Improving an antibody Fv against a recombinase domain-containing protein

The target is a recombinase domain-containing protein from Flavobacteriaceae, possibly just one domain of it. The site is largely helical, with hydrophobic side chains set among charged ones.

Target sequence: MKKLLRRDYIADVQRKLAVAGVTSRKGTPYSDKMISHVFNGRYQNPRIEKAILDVYLERKKAAEKDLKYKNKVLGIGTED

Starting Fv: VH: DVQLVESGGGLVQPGGSLRLSCTVSGISIDYYLYTWVRQAPGKGLEYIGYIYDERYTEYADSVKGRFTISKDTSKNTVYLQMNSLRAEDTAVYYCARSGVFEPSLELWGQGTLVTVSS VL: DIQMTQSPSTLSASVGDRVTITCQSSQNVDKSYNVSWYQQKPGKAPKLLIYWADKLQSGVPSRFSGSGSGTEFTLTISSLQPDDFATYYCAGTDFGSEMTFGQGTKLEIK

Predicted starting complex, target first:
Amino acid sequence: MKKLLRRDYIADVQRKLAVAGVTSRKGTPYSDKMISHVFNGRYQNPRIEKAILDVYLERKKAAEKDLKYKNKVLGIGTED
Amino acid sequence: DVQLVESGGGLVQPGGSLRLSCTVSGISIDYYLYTWVRQAPGKGLEYIGYIYDERYTEYADSVKGRFTISKDTSKNTVYLQMNSLRAEDTAVYYCARSGVFEPSLELWGQGTLVTVSS
Amino acid sequence: DIQMTQSPSTLSASVGDRVTITCQSSQNVDKSYNVSWYQQKPGKAPKLLIYWADKLQSGVPSRFSGSGSGTEFTLTISSLQPDDFATYYCAGTDFGSEMTFGQGTKLEIK
Repeated sequence: MKKLLRRDYIADVQRKLAVAGVTSRKGTPYSDKMISHVFNGRYQNPRIEKAILDVYLERKKAAEKDLKYKNKVLGIGTED
Repeated sequence: DVQLVESGGGLVQPGGSLRLSCTVSGISIDYYLYTWVRQAPGKGLEYIGYIYDERYTEYADSVKGRFTISKDTSKNTVYLQMNSLRAEDTAVYYCARSGVFEPSLELWGQGTLVTVSS
Repeated sequence: DIQMTQSPSTLSASVGDRVTITCQSSQNVDKSYNVSWYQQKPGKAPKLLIYWADKLQSGVPSRFSGSGSGTEFTLTISSLQPDDFATYYCAGTDFGSEMTFGQGTKLEIK
């Protein structure tokens, strides 16, 4: 999971949360630090957790599709 | 307080269809991956497939094209639709839930028996 | 596709014995690959014991431990108790991918 969720994953998570209308109790966006803490297991927040999983699965499926294309066109193996 | 309960198992003829249910209590199924695992009598565990949502599902080659996993969040239930059943599909079917960010199957139901026989 | 080969198939031991069960992956795997261990008793669902190769699941007795990296992974029970006679499975997966189970090790009372 960490390999596909590099430093830039937080921006994608913030976009997912914004689209879903997910905010803190005060109605403000969650901080980047809060998202990092939830990912690292410091805090439990199901809506942030779902947004992180959404980003991970999107990146994983995109990487798999790209590898299939390279294998079809270039004869390169399926290993990442 | 999170529990998974499978239902819908029974006797079915070869070529038939059956839908299994995994009803979850204590948490919304919207937040997790759910996995189906089966075990033929006297045999080991066999992965069937998982669902996160309609965009992200995966199936073992042995069942791909015959089995479909779906979620109904309004009933908090995961389904396994089994079509074109064969004798080798006879097994206890378990549903299981992964951890939040780790794929181990930390919660299991008690299983439901499917028997495919004339 | 990664296969998990488990050994031995059957293991006979006495209460108080130290036992080791081995699981071997068909390819070298890194720390992003989750190797887990499950205990199953007849007529019951499997129970998670160990995840991430060496992490003890909450509520599992400390006599269970896991280790390994690369291609070889082990489950160790430091002192067998009567409750430990069961079948043990290893499994491996990368999150969002298929899970592969070992064929199982039946641990029997000698």

All structures and binding effects here are computed predictions, not experimental measurements. Numbering is sequential along each chain. Antibody residues are marked VH or VL, and unmarked residues are the target's. Each round mutates the template, the best design so far.

At the start, VH Phe101 lies against Met1, Phe39, Glu49, Ile52 and Leu53, while VH Tyr31 rests on Pro46, Arg47 and Lys50.

Round 1 makes VH Ile29→Val + VL Ser32→Glu, where neither original residue steadily touches the target. The way I see it, the pair is a predicted gain for binding, and it becomes the template. VH Val29 remains out of contact, but VL Glu32 nestles against Met1, Lys2 and Lys3 and hydrogen-bonds to their backbone. VL Asp30 also gains a salt bridge to Lys3. An acid plausibly suits this positive N-terminus, although the mutations are not tested separately.

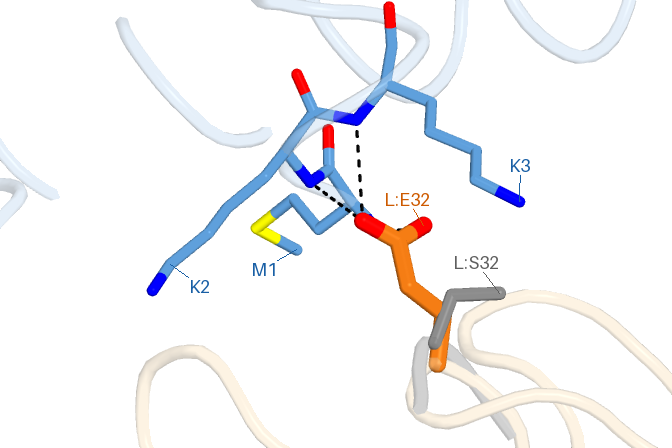
VL Ser32→Glu beside Met1, Lys2 and Lys3, with the old side chain gray, the new one orange and target residues blue. The close-ups each come from a single predicted structure, whose polar contacts are dashed; some don't hold up in repeat predictions, and the text doesn't count them.

Round 2 tries VH Tyr31→Val + VH Tyr32→Asp + VL Phe95→Leu. The tyrosines respectively touch Pro46 and Lys50 and hydrogen-bond to Glu49, while the phenylalanine contacts Met1, Leu53 and Tyr56. Following these mutations, the complex shows impaired predicted binding, so the template stays. The pose shifts, leaving VH Val31 on Pro46 alone and VL Leu95 on Lys2. VH Asp32 sits near Glu49, probably trading a hydrogen bond for repulsion.

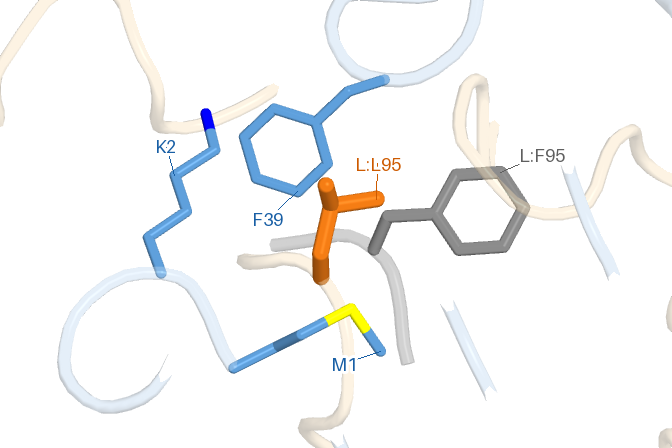
VL Phe95→Leu with Met1, Lys2 and Phe39, the old binder laid onto the new pose.

Round 3 combines VH Tyr56→Ser + VL Glu32→Asn + VL Glu98→Asp. VH Tyr56 lies along Leu57, Glu58 and Lys61, VL Glu32 holds the N-terminus, and VL Glu98 has no stable contact. This variant, scored against the target, shows a large loss in predicted affinity and is dropped. It cannot be placed reliably. Removing both a packing ring and the charge facing the N-terminus may explain this.

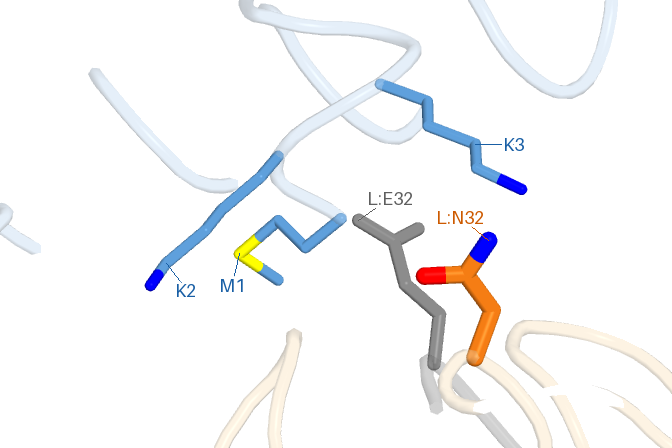
VL Glu32→Asn near Met1, Lys2 and Lys3, the variant laid onto the template's pose.

Round 4 makes VL Asp94→His + VL Phe95→Ile. The aspartate forms a salt bridge with Lys60, and the phenylalanine contacts Met1, Leu53 and Tyr56. The pair weakens modelled binding and is not kept. VL His94 finds no lasting partner, while VL Ile95 keeps Met1 and Tyr56 but misses Leu53. The lost salt bridge and reduced packing could both contribute.

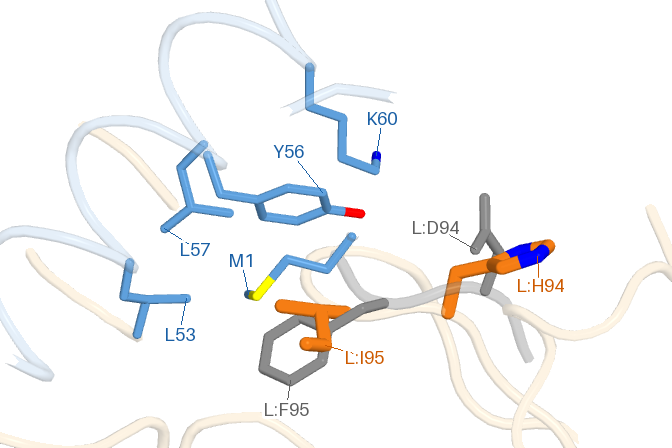
VL Phe95→Ile and VL Asp94→His with Met1, Leu53, Tyr56, Leu57 and Lys60.

Round 5 tries VH Tyr52→Asn + VH Arg55→Ile + VL Ser97→Asn. The tyrosine hydrogen-bonds to Lys50 and Asp54 and covers Leu53 and Leu57. The arginine pairs with Asp54 and Glu58, and the serine hydrogen-bonds to Lys60. The predicted call is much worse, and the template stands. No dependable pose emerges, perhaps because asparagine cannot cover the leucines as a ring does and isoleucine cannot form salt bridges.

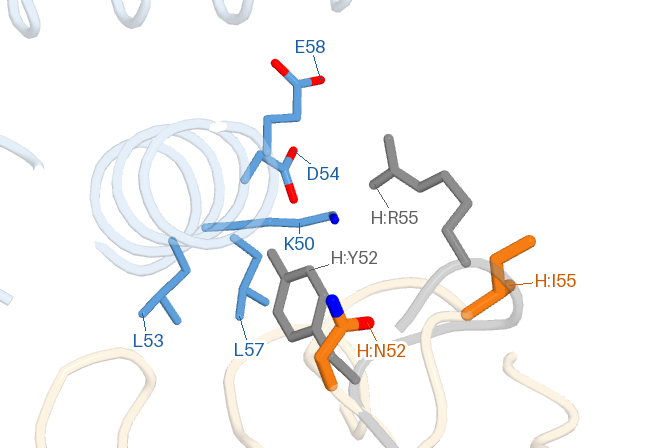
VH Tyr52→Asn and VH Arg55→Ile along Lys50, Leu53, Asp54, Leu57 and Glu58, the variant laid onto the template's pose.

Round 6 makes VH Arg55→Ser + VL Phe95→His + VL Ser97→Asp. The original residues supply the salt bridges to Asp54 and Glu58, packing against Met1, Leu53 and Tyr56, and the hydrogen bond to Lys60, respectively. As I read it, this is a large predicted loss for binding, and it is discarded. The pose is uncertain. Again the arginine's charge is gone, and polar histidine may fit poorly among hydrophobic neighbors.

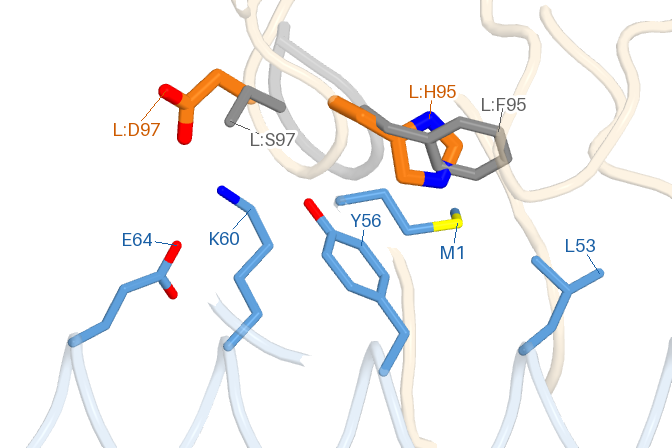
VL Phe95→His and VL Ser97→Asp with Met1, Leu53, Tyr56, Lys60 and Glu64, the variant laid onto the template's pose.

Round 7 pairs VH Tyr52→Arg + VL Gly96→Arg. The tyrosine spans Lys50, Leu53, Asp54 and Leu57, while the glycine only brushes Leu57 and Lys60. Following these mutations, the complex shows severely impaired predicted binding, so neither is kept. There is no trustworthy pose to inspect. Both arginines would bring positive charge near target lysines, and replacing glycine might also crowd the loop.

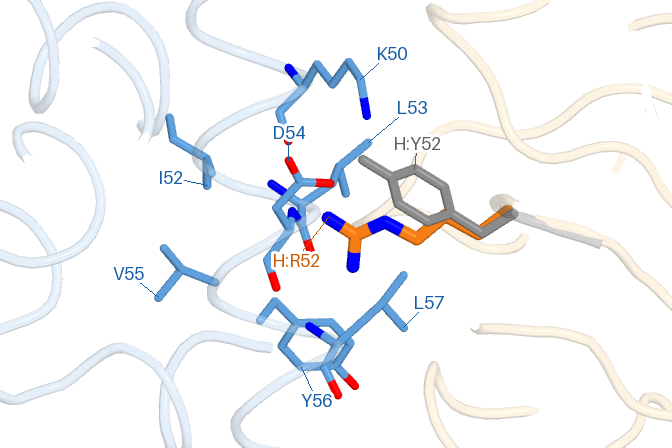
VH Tyr52→Arg beside the stretch from Lys50 to Leu57, the variant laid onto the template's pose.

Round 8 makes only VH Gly99→Tyr, at a CDR-H3 position with no steady target contact. Scored against the target, the variant shows a gain in predicted affinity and becomes the template. The new ring lies against Gln44, Pro46 and Glu49, apparently covering surface that glycine leaves unused. The pose shifts: VH Tyr52 gives up its hydrogen bonds to Lys50 and Asp54, while VH Tyr32 reaches Pro46, VH Arg55 reaches Leu57 and VH Tyr56 reaches Leu53. The added packing seems to outweigh the lost bonds.

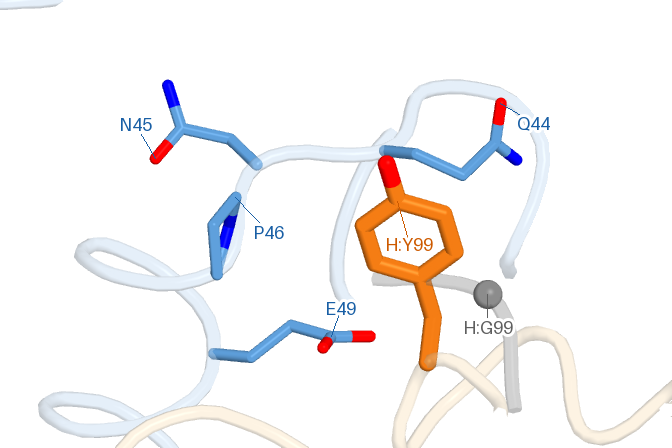
VH Gly99→Tyr with Gln44, Asn45, Pro46 and Glu49, the old binder laid onto the new pose.

Round 9 tries VH Tyr99→Gly + VL Lys31→Asp + VL Glu32→Asp. The tyrosine covers Gln44, Pro46 and Glu49, the lysine has no regular partner, and the glutamate now forms a salt bridge with Lys2. The combination weakens predicted binding, and the template stays. The pose moves again, restoring hydrogen bonds from VH Tyr52. VL Asp32 binds the N-terminal backbone, while VL Asp31 and VH Gly99 make no steady contact. Given round 8, the missing ring is the likeliest cause.

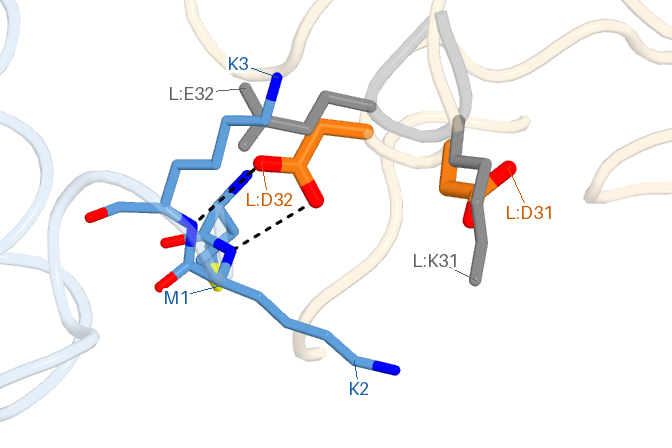
VL Glu32→Asp and VL Lys31→Asp near Met1, Lys2 and Lys3, the old binder laid onto the new pose.

Round 10 makes VH Glu102→Arg, reversing the charge of a residue resting on Gln44. The predicted call is no real difference, so the template is unchanged. Arginine rests on Gln44 too, and this neutral partner seems indifferent to charge. A hydrogen bond from VL Trp52 to the Gly41 backbone disappears at no evident cost.

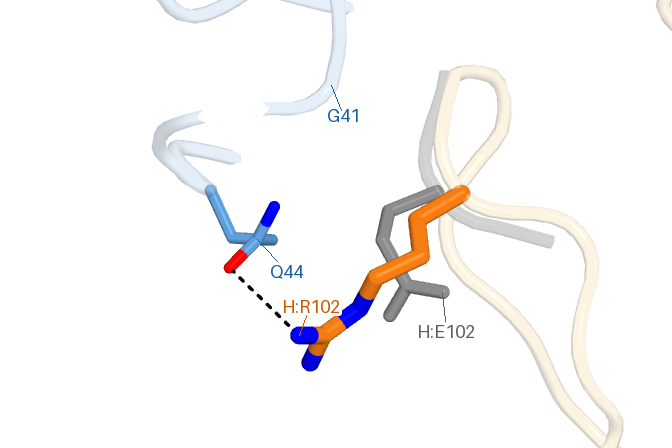
VH Glu102→Arg beside Gly41 and Gln44.

Round 11 combines VH Leu33→Phe + VH Glu102→Arg + VL Asp54→Ser. Only the glutamate has a steady contact, with Gln44. To my eye, the set is a predicted loss for binding, and it is set aside. VH Phe33 just grazes Leu53, and VH Arg102 only skims Gly41 and Gln44. VH Tyr31 loses Lys50, and VH Phe101 loses its backbone hydrogen bond to Glu49. The bulkier residue at VH 33 may be disturbing the neighboring loops.

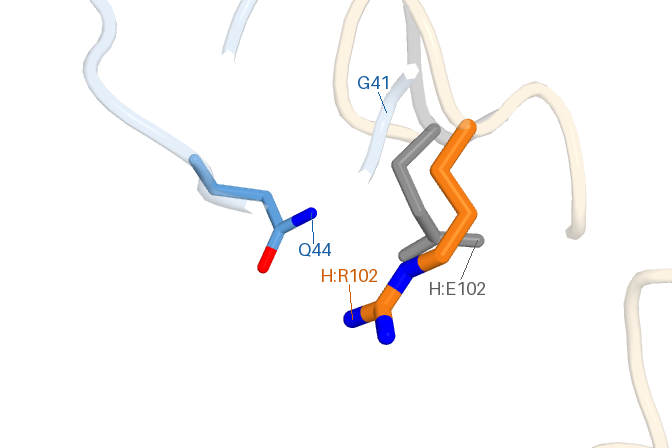
VH Glu102→Arg with Gly41 and Gln44.

Round 12 tries VH Arg55→Asp + VH Tyr56→Asn + VH Phe101→Arg. The arginine pairs with Asp54, the tyrosine covers Met1, Leu53 and Leu57, and the phenylalanine sits against Phe39, Glu49 and Ile52. Following these mutations, the complex shows greatly impaired modelled binding, and the template remains. No convincing pose is found. An acid facing Asp54 and polar groups replacing rings on hydrophobic surface are all plausible causes.

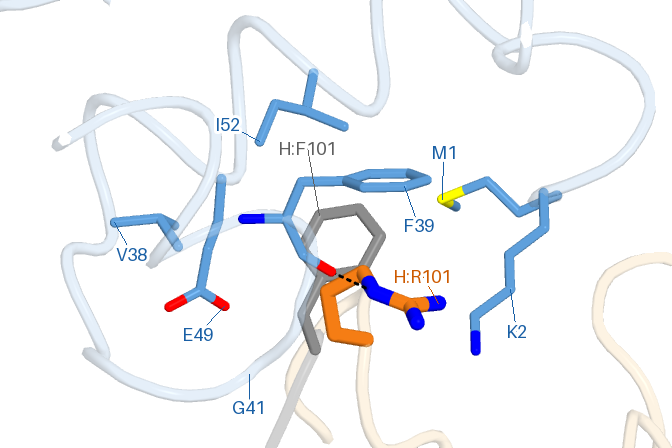
VH Phe101→Arg amid Met1, Lys2, Val38, Phe39, Gly41, Glu49 and Ile52.

Round 13 isolates VL Asp54→Ser, at a position with no lasting target contact. Scored against the target, this variant shows essentially no change in predicted affinity and is not adopted. Serine makes no contact either, though the VL Trp52 bond to Gly41 is again lost. With round 10, this points to VH Leu33→Phe, alone or in combination, as the problem in round 11.

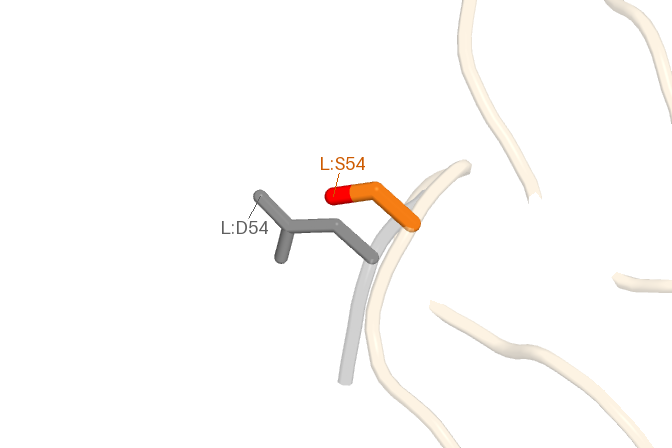
VL Asp54→Ser, with no target residue close enough to draw.

Round 14 makes VH Tyr34→Arg + VH Glu102→Arg + VL Phe95→Val. The tyrosine has no steady contact, the glutamate touches Gln44, and the phenylalanine now touches only Met1. The combination improves predicted binding and becomes the template. VH Arg34 stays off the target, VH Arg102 keeps Gln44, and VL Val95 keeps Met1. These contacts do not explain the gain, and VH Glu102→Arg alone was neutral. They do suggest that this pose needs no ring at VL 95.

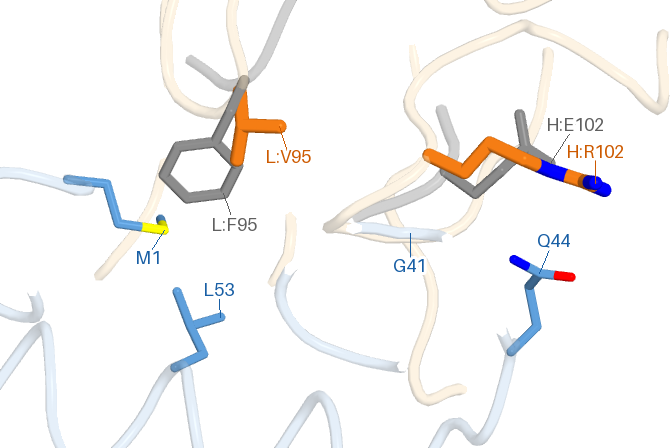
VH Glu102→Arg and VL Phe95→Val with Met1, Gly41, Gln44 and Leu53.

Round 15 pairs VH Tyr32→Val + VH Tyr52→Ile, replacing rings that lie on Pro46 and Leu53, respectively. The predicted call is far worse, so the template holds. VH Ile52 still touches Leu53, but VH Val32 loses Pro46. VH Tyr31 also leaves Arg47, and VH Tyr56 leaves Met1 and Leu53. The rings may support their neighbors in a way that smaller branched side chains cannot.

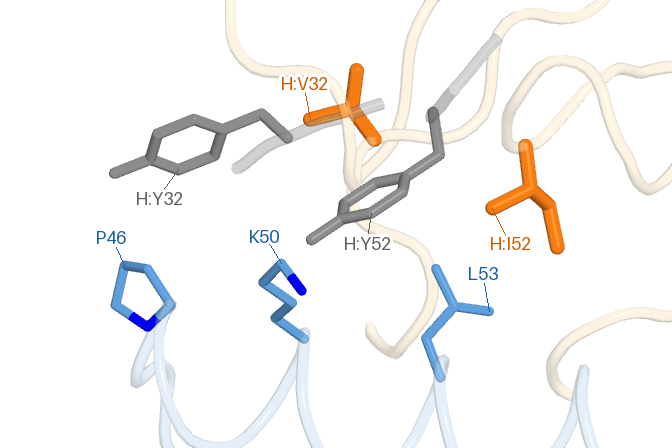
VH Tyr52→Ile and VH Tyr32→Val with Pro46, Lys50 and Leu53.

The best design overall is the round 14 template, carrying VH Ile29→Val + VH Tyr34→Arg + VH Gly99→Tyr + VH Glu102→Arg + VL Ser32→Glu + VL Phe95→Val. Its predicted binding is far better than that of the starting Fv, with moderate confidence in the modelled interface.

Final Fv: VH: DVQLVESGGGLVQPGGSLRLSCTVSGISVDYYLRTWVRQAPGKGLEYIGYIYDERYTEYADSVKGRFTISKDTSKNTVYLQMNSLRAEDTAVYYCARSYVFRPSLELWGQGTLVTVSS VL: DIQMTQSPSTLSASVGDRVTITCQSSQNVDKEYNVSWYQQKPGKAPKLLIYWADKLQSGVPSRFSGSGSGTEFTLTISSLQPDDFATYYCAGTDVGSEMTFGQGTKLEIK

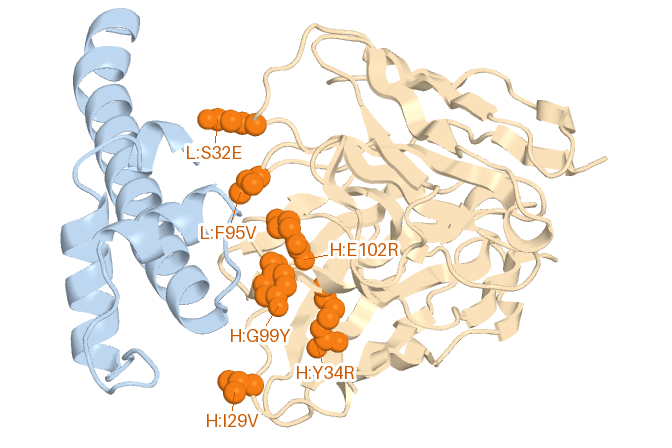
The whole final complex, with the target pale blue, the binder pale orange and side chains that differ from the start as orange spheres.

Against this target, the predictions favor broad aromatic coverage: VH Tyr31, VH Tyr32 and VH Tyr99 around Pro46, VH Phe101 against Phe39 and Ile52, and VH Tyr52 and VH Tyr56 over Leu53. Of these, only VH Tyr99 has its benefit shown by a single mutation. They also favor complementary charges, with VH Arg55 facing Asp54 and an acid at VL 32 facing the N-terminal lysines. A small hydrophobic residue at VL 95 suffices against Met1 in the final pose, and VH 102 accepts either charge. On evidence mostly from combined mutations, they argue against shrinking the VH rings or swapping them for polar groups, removing the charge at VH 55, adding bulk at VH 33, and placing acids beside Glu49 or Asp54.